Mutating an antibody Fv against an Acinetobacter HTH iclR-type protein

The target, an HTH iclR-type domain-containing protein from Acinetobacter: MNPNQKSVSNQVLAVGRTIGVLKFAVNETKPFQVSDVAKSVNDVNSFTVLRYIKTLIELGYIEKTTCFKYQATSLAKELINVSH

The starting antibody Fv: VH: DVQLQESGPSLVKPSQTLSLTCSVTGDLDLVGMLSWIRKFPGNRLEYMGYVTRVGYTYYNPSLKSRISITRDTSKNQYYLDLNSVTTEDTATYYCANSSLAYWGQGTLVTVSA VL: DIVLTQSPATLSVTPGNSVSLSCRASQSVGTDLHWYQQKSHESPRLLIKYASERESGIPSRFRGRGRGTRFRLSINSVETEDFGMYFCQQSKRLPYTFGGGTKLEIK

Computed backbone of the complex, before any changes:
């Protein structure tokens, strides 16, 4: 595998995209769907976005709602908006 | 779609450790982190702390040296331990999800000699 | 800690009339303020989230408003099942805190 492809495609992109999902979630005022996030995170399909969301649920930064939608937790809002 | 249920002893002696279990069934994604809250006689509610599914915790500074919140993800159970209790720890104890939208039924724990 | 002060402590009302409950925060919580109802021997029930959004299944006679430090819960045409305790709760900063409650009772 080309080292340049590995450094771009695996660890850096996944971390950056997960942080992007977290920032999207914190900026939403209403519960959102996977597809809403997928529009914001280019070149990532909805299945992959769902995996990022599930990881953020495990970390306590996102929670599922009763309508197959998601929202940021107060923990996530504190993490991103330290200065207000 | 998610159910939370507290269990544990209803009577604890002073200086002992109060130990409770929260059992979670249903859609686990509705519980991003598990919180413990207690309600004292006189209707005062106190947020005690949380644990995430990966084990990160927060404890209310009012309880910091006495409280431990843990989990067993294979059993979908969460645990509260409160050390060195006094009669002032008599309260109804609840577990709830991160948004405090889903609550257990609560369990009254009396601390009495 | 952010202190939430609820007023009045007790509200006596005849069913059919409307009431308004206040919650004041010691510092701004933005819209991270939620309202709960608790009846005797029951768990708290989430009514309003984020100051104004009704939780699913909550009757439209419950309405929340406010931001910053001043919040109100209105109940239009109180019904007999509405009697009980009402708490506000902030989720802006840890530890989360609750107001001292307003008891809604029959006149």
């Amino acid at each position: 595998m080309n080292p340049n492809q590995k450094s771009v495609s695996n660890q850096v992109l996944a971390v950056g995209r997960t942080i992007g999902v977290l920032k999207f979630a914190v900026n939403e005022t209403k519960p959102f769907q996977v597809s809403d996030v997928a529009k914001s995170v280019n070149d990532v399909n909805s299945f992959t976005v769902l995996r990022y969301i599930k990881t953020l649920i495990e970390l306590g930064y996102i929670e599922k709602t009763t309508c197959f939608k998601y929202q940021a937790t107060s923990l996530a809002k504190e993490l991103i908006n330290v200065s207000h | 779609d998610v159910q939370l249920q507290e269990s544990g002893p209803s009577l604890v002696k002073p200086s002992q450790t109060l130990s409770l279990t929260c059992s979670v069934t249903g859609d686990l994604d509705l519980v991003g982190m598990l919180s413990w809250i207690r309600k004292f006689p006189g209707n005062r509610l106190e947020y005690m702390g949380y644990v995430t599914r990966v084990g990160y915790t927060y404890y209310n500074p009012s309880l910091k040296s006495r409280i431990s919140i843990t989990r067993d993800t294979s059993k979908n159970q969460y645990y509260l331990d409160l050390n060195s209790v006094t009669t002032e720890d008599t309260a109804t104890y609840y577990c709830a999800n991160s948004s405090l939208a889903y609550w257990g039924q609560g369990t009254l724990v009396t601390v009495s000699a | 800690d952010i202190v939430l002060t609820q007023s009045p402590a007790t509200l006596s009302v005849t069913p059919g009339n409307s009431v308004s409950l206040s919650c004041r925060a010691s510092q701004s919580v933005g819209t991270d303020l939620h309202w709960y109802q608790q009846k005797s021997h029951e768990s708290p029930r989430l009514l309003i989230k984020y100051a104004s959004e009704r939780e699913s299944g909550i009757p439209s006679r419950f309405r929340g408003r406010g931001r910053g430090t001043r919040f109100r819960l209105s109940i239009n045409s109180v019904e007999t099942e509405d009697f009980g305790m009402y708490f506000c709760q902030q989720s802006k900063r840890l530890p989360y805190t609750f107001g001292g409650g307003t008891k809604l009772e029959i006149k």

The site ran from helical residues Lys54 and Ile57 to Leu59, through Gly60, into a strand carrying Glu63 to Thr66, and also took in Ser74, Leu75 and Lys77 on another helix. Antibody residues carry H: or L: for the heavy or light chain, numbered sequentially along each, and target residues have no prefix. All structures were modeled, and all binding outcomes are predictions drawn from them, not measurements. Each mutant was built on and compared with the reference, the best design up to that point.

The first mutant, H:R53Q, changed a CDR-H2 arginine that lay against Glu58 and formed a salt bridge with it. The predicted effect was neutral, and the reference stayed. Glutamine lost the bridge but kept the packing and a backbone hydrogen bond to Glu58, suggesting that the charge added little.

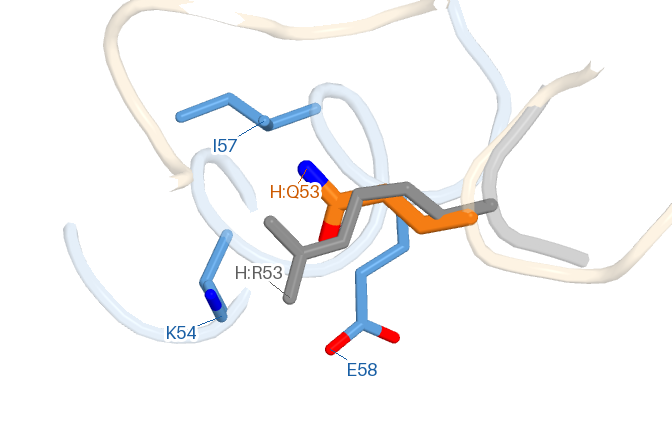
H:R53Q near Lys54, Ile57 and Glu58, with the old side chain gray, the new one orange and target residues blue. Only one of the repeated predictions is pictured each time, with dashes for its possible hydrogen bonds; the description keeps to bonds found in a majority of the models.

H:Y50R and H:T52S altered CDR-H2 residues that rested on Leu75 and Leu59, respectively. Together they had a strongly negative predicted effect, and the mutant could not be placed reliably on the target. A charge beside one leucine and a lost methyl group beside the other may both have been unfavorable.

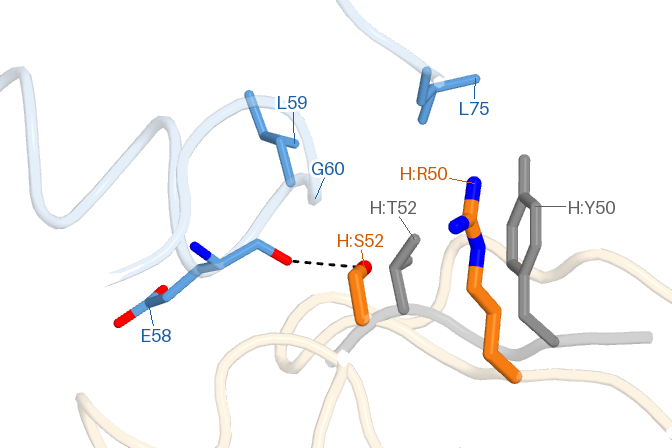
H:Y50R and H:T52S with Glu58, Leu59, Gly60 and Leu75.

Next, H:G32S added a side chain where CDR-H1 only grazed Ile57, Glu58, Gly60 and Ile62, while L:S91T changed a CDR-L3 serine hydrogen-bonded to Ser74. The predicted effect was positive, and this mutant became the reference. H:Ser32 hydrogen-bonded to the backbone of Ile57 and Ile62 and engaged Glu63, while L:Thr91 kept a side-chain bond to Ser74. A small hydroxyl can satisfy exposed backbone groups at a helix end, a plausible source of the gain, though the mutations were not separated.

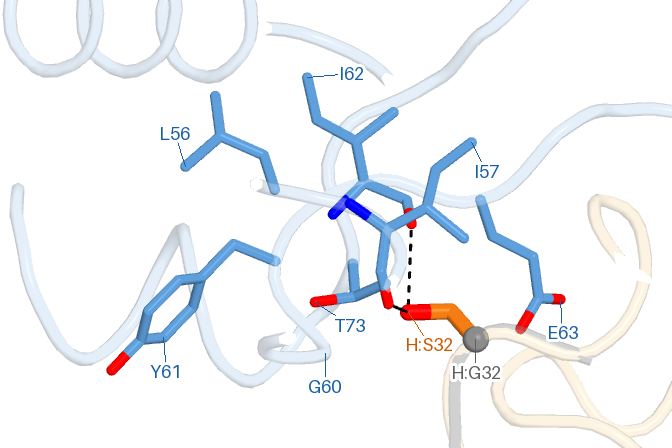
H:G32S among Ile57, Gly60, Ile62 and Glu63.

In CDR-H1, H:L30A shortened a leucine lying against Lys64 and Thr65, and H:V31R replaced a valine that only brushed Glu63. The prediction was strongly negative, with no dependable model of the complex, so both were dropped. Alanine may have covered too little of the strand, or arginine may have crowded the loop despite the nearby negative charge.

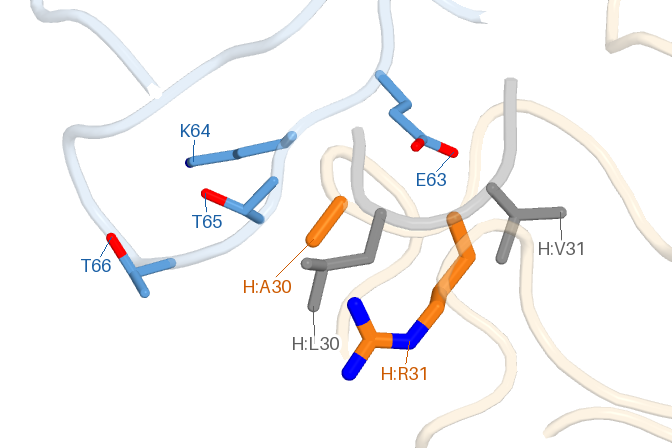
H:L30A and H:V31R along the strand from Glu63 to Thr66.

H:V54K replaced a CDR-H2 valine touching Glu58 and Leu59, and H:Y102S replaced a CDR-H3 tyrosine touching Thr66. The predicted effect was negative, leaving the reference in place. Lysine still met both neighbors but made no salt bridge with Glu58, and serine lost hold of the target. H:Ser99 also lost its hydrogen bonds to Glu63, so a disturbed CDR-H3 may have contributed.

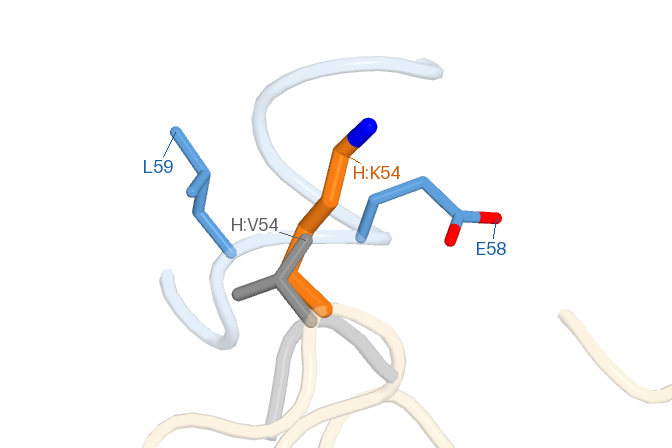
H:V54K beside Glu58 and Leu59.

Another mutant combined H:M33H, at a CDR-H1 methionine contacting Gly60 and Leu75, with H:T52W, at the threonine against Leu59. The predicted effect was strongly negative, and no trustworthy binding arrangement emerged. Histidine may have been too polar for this patch, or tryptophan too bulky. Neither was kept.

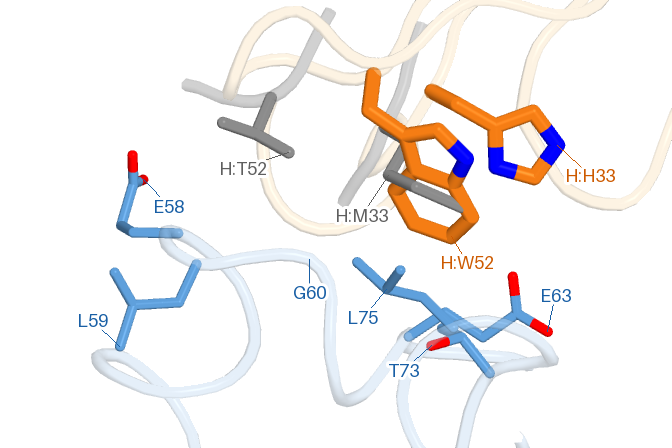
H:M33H and H:T52W around Leu59, Gly60, Thr73 and Leu75.

H:Y50V changed only the tyrosine resting on Leu75. Its predicted effect was negative, and the tyrosine stayed. Valine made no lasting target contact, and hydrogen bonds from H:Ser99 to Glu63 and from L:Thr91 to Ser74 disappeared. Being nonpolar was apparently not enough without the reach of the ring.

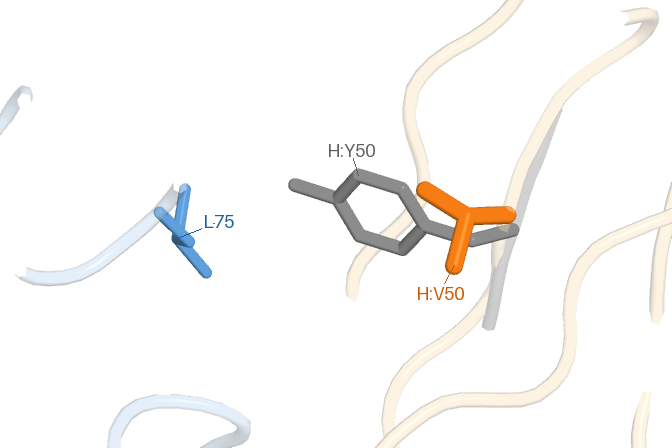
H:Y50V opposite Leu75.

H:D27Q removed the charge from a CDR-H1 aspartate that formed a salt bridge with Lys64. The prediction was negative here, so the mutation was discarded. Glutamine did not hold the target, and nearby H:Asp29 lost its salt bridge to Lys54 and its contact with Ile57. The aspartate probably helped position this acidic stretch against both lysines.

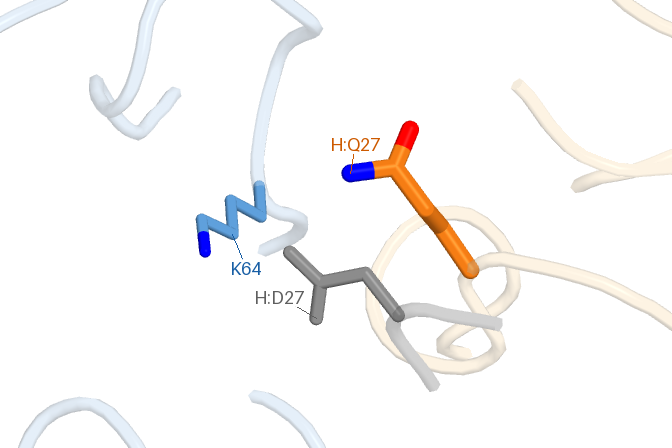
H:D27Q next to Lys64.

H:S32G took away the hydroxyl bonded to the backbone of Ile57 and Ile62, and H:S98N enlarged a CDR-H3 serine bonded to Glu63. The pair had a negative predicted effect and was set aside. Glycine only skimmed the target, whereas asparagine kept a bond to Glu63 and reached Thr73. This fitted a useful role for H:Ser32, though asparagine could have shared the blame.

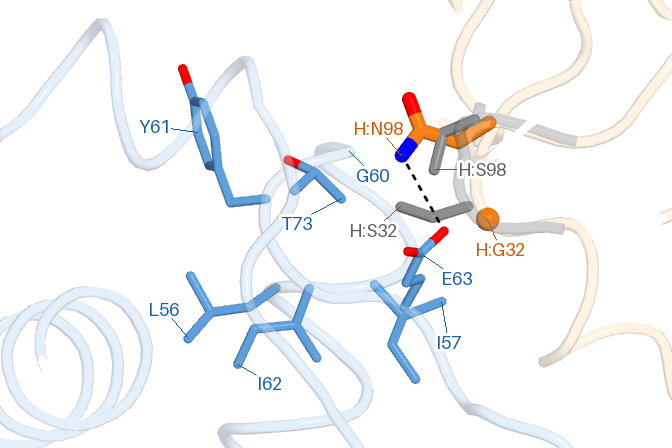
H:S32G and H:S98N with Ile57, Ile62, Glu63 and Thr73.

H:S32N changed the same backbone-binding serine, alongside H:Y56D at a CDR-H2 tyrosine in marginal contact with Leu59. The predicted effect was negative, and the reference held. Asparagine bonded to the backbone of Ile62 but not Ile57, aspartate made no stable contact, and H:Asp29 loosened against Lys54 and Ile57. The larger amide may have fitted less well, although the new acid could also have mattered.

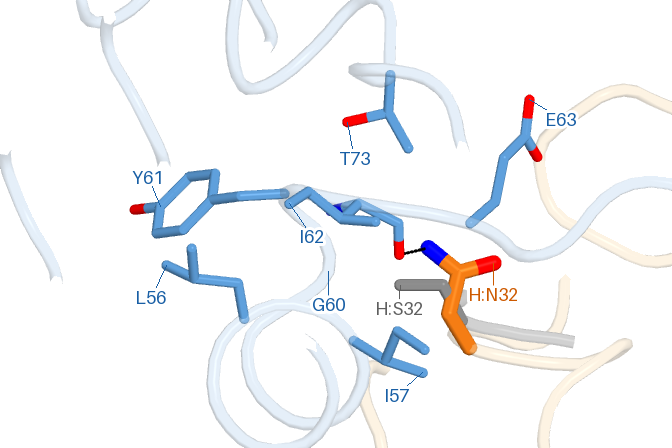
H:S32N among Ile57, Gly60, Ile62 and Glu63.

H:M33F, on its own, replaced the methionine against Gly60 and Leu75. The predicted effect was positive, making this the new reference. Phenylalanine kept both contacts and extended to Thr73, and L:Tyr96 gained a hydrogen bond to Ser74, although H:Ser32 and H:Asn97 gave up bonds to Glu63. Glycine leaves its backbone exposed, and a broad nonpolar ring probably covered that surface better than methionine had.

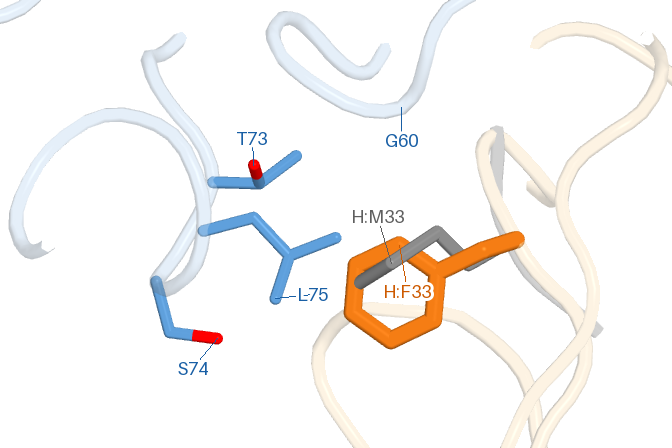
H:M33F with Gly60, Thr73, Ser74 and Leu75.

H:T52V exchanged hydroxyl for methyl in the threonine beside Leu59. The predicted effect was neutral, so threonine remained. Valine kept that contact and also touched Gly60. The two side chains have nearly the same shape, which suggested that the hydroxyl was dispensable.

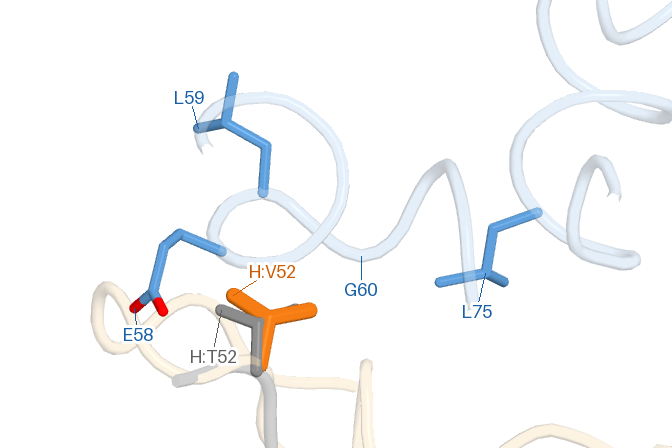
H:T52V beside Leu59 and Gly60.

H:S99D changed a CDR-H3 serine whose backbone bonded to Glu63, and L:Y96D changed the CDR-L3 tyrosine bonded to Ser74. The prediction was strongly negative, the model did not settle on a reliable complex, and both were rejected. Repulsion from Glu63, loss of the tyrosine ring, or both could have been responsible.

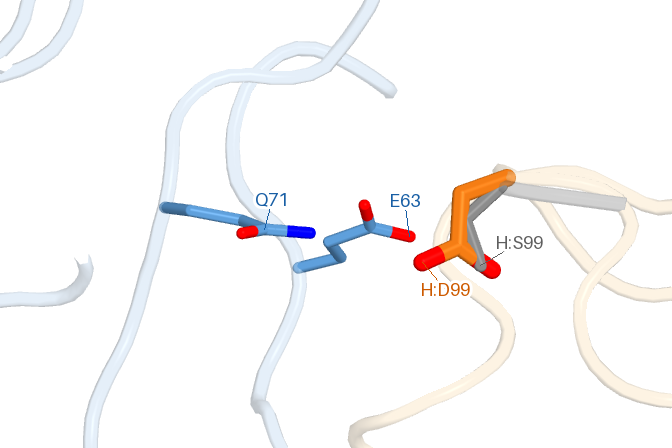
H:S99D near Glu63 and Gln71, with the mutant overlaid on the earlier design's pose.

H:S99D then appeared with H:D29G, which removed a side chain that touched Ile57 and Lys64 and formed a salt bridge with Lys54. The predicted effect was again strongly negative, and the reference was unchanged. Glycine retained only the backbone hydrogen bond to Lys64. H:Asp99 bonded to Gln71 but sat close to the like charge of Glu63. The mutant thus lost an attraction and gained a likely repulsion, in unknown proportions.

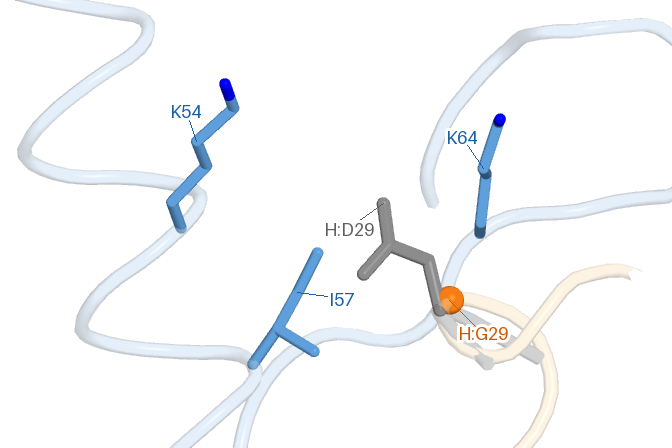
H:D29G with Lys54, Ile57 and Lys64.

H:L30F enlarged the leucine, by then resting on Thr65, while L:G30R replaced a CDR-L1 glycine that grazed His84. With a positive predicted effect, this mutant took over as the reference. Phenylalanine spanned Lys64, Thr65 and Thr66, whereas arginine only brushed Asn81. H:Ser32 added bonds to the backbone of Gly60 and Tyr61, and H:Ser99 added one to Glu63. Wider coverage of the strand seemed the likelier cause, though neither mutation was tried alone.

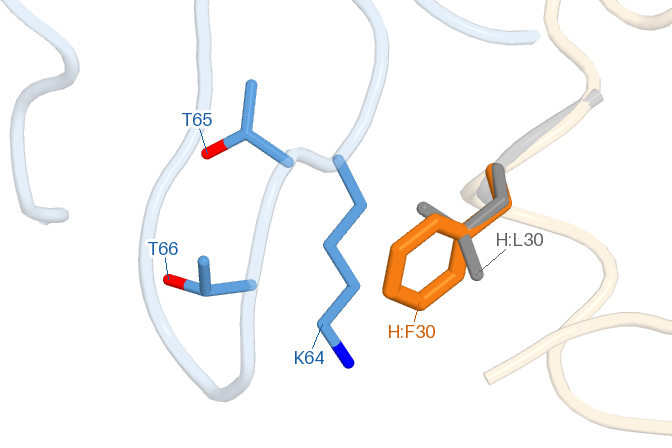
H:L30F along Lys64, Thr65 and Thr66.

H:R53Q revisited the arginine paired with Glu58, now with L:E53S at a CDR-L2 glutamate that lightly touched Thr29. The predicted effect was neutral, and neither was adopted. Glutamine lay against Glu58 and bonded to it through the backbone, while serine made no persistent contact. Once more, the salt bridge appeared expendable.

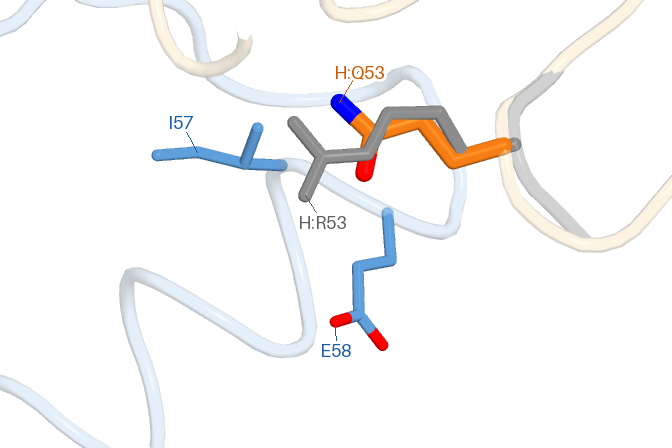
H:R53Q beside Ile57 and Glu58.

H:F33L replaced the ring covering Gly60, Thr73 and Leu75, and H:L34A shortened its neighbor, which had no regular target contact. Predicted binding was essentially unchanged, so the reference stood. Leucine touched the target only lightly and alanine stayed clear, but H:Ser32 and H:Asn97 regained bonds to Glu63. Those may have compensated, since the contacts at H:33 alone did not explain the result.

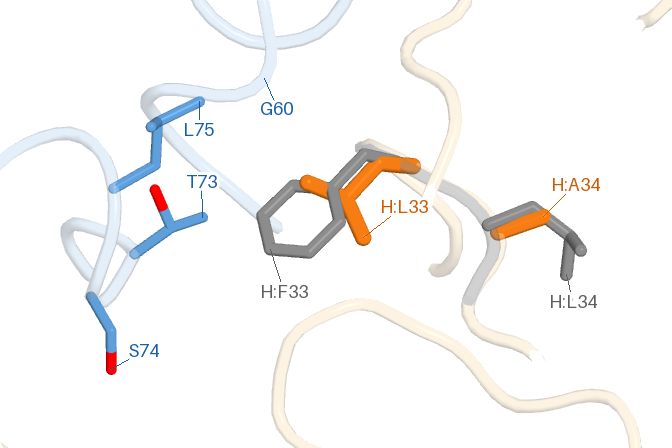
H:F33L and H:L34A near Gly60, Thr73, Ser74 and Leu75.

H:F33P changed that same ring, together with L:Y96F, which removed the tyrosine hydroxyl bonded to Ser74. The predicted effect was strongly negative, and both were dropped. Proline reached only Gly60, L:Phe96 touched Ser74 without bonding to it, and H:Ser32 lost its hold on Gly60. Proline may have distorted CDR-H1, but the missing hydroxyl could also have contributed.

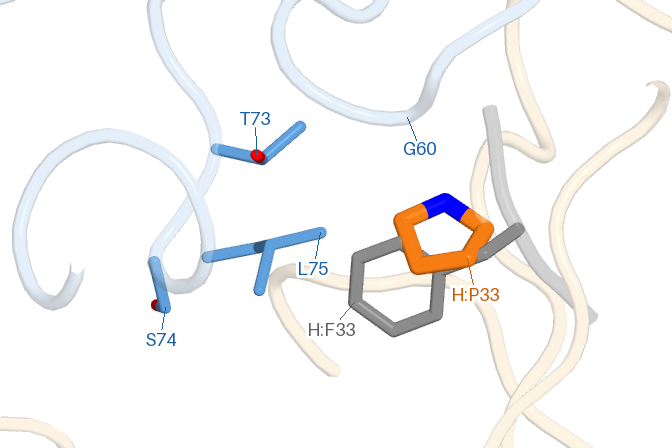
H:F33P with Gly60, Thr73, Ser74 and Leu75.

The best design overall carried H:L30F, H:G32S, H:M33F, L:G30R and L:S91T. Its predicted binding was far better than that of the starting Fv, and its interface was modeled with confidence.

Its sequence: VH: DVQLQESGPSLVKPSQTLSLTCSVTGDLDFVSFLSWIRKFPGNRLEYMGYVTRVGYTYYNPSLKSRISITRDTSKNQYYLDLNSVTTEDTATYYCANSSLAYWGQGTLVTVSA VL: DIVLTQSPATLSVTPGNSVSLSCRASQSVRTDLHWYQQKSHESPRLLIKYASERESGIPSRFRGRGRGTRFRLSINSVETEDFGMYFCQQTKRLPYTFGGGTKLEIK

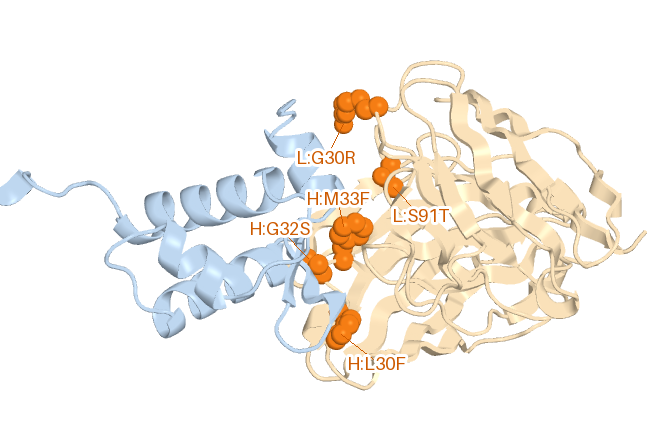
The whole final complex, with the target pale blue, the binder pale orange and side chains differing from the start as orange spheres.

For this target, the predictions favored an interface centered on CDR-H1: aspartates at H:27 and H:29 facing Lys64 and Lys54, phenylalanine at H:30 across Lys64 to Thr66, and serine at H:32 bonding to the backbone at Ile57 and Gly60 to Ile62. They favored a sizable nonpolar side chain at H:33, where phenylalanine beat methionine and leucine was tolerated alongside H:L34A, and a tyrosine at H:50 to reach Leu75. Threonine or valine suited H:52, and H:53 did not need a charge. The best design also kept H:Val54 against Glu58 and Leu59, small neutral hydrogen-bonding residues at H:98 and H:99 by Glu63, and L:Thr91 and L:Tyr96 at Ser74.

The clearest changes to avoid were H:D27Q and H:Y50V, each predicted to weaken binding by itself. On evidence from paired mutations only, the predictions also disfavored an acid at H:99, loss of the side chain at H:29, alanine at H:30, glycine or asparagine at H:32, histidine or proline at H:33, tryptophan at H:52, and replacement of L:Tyr96.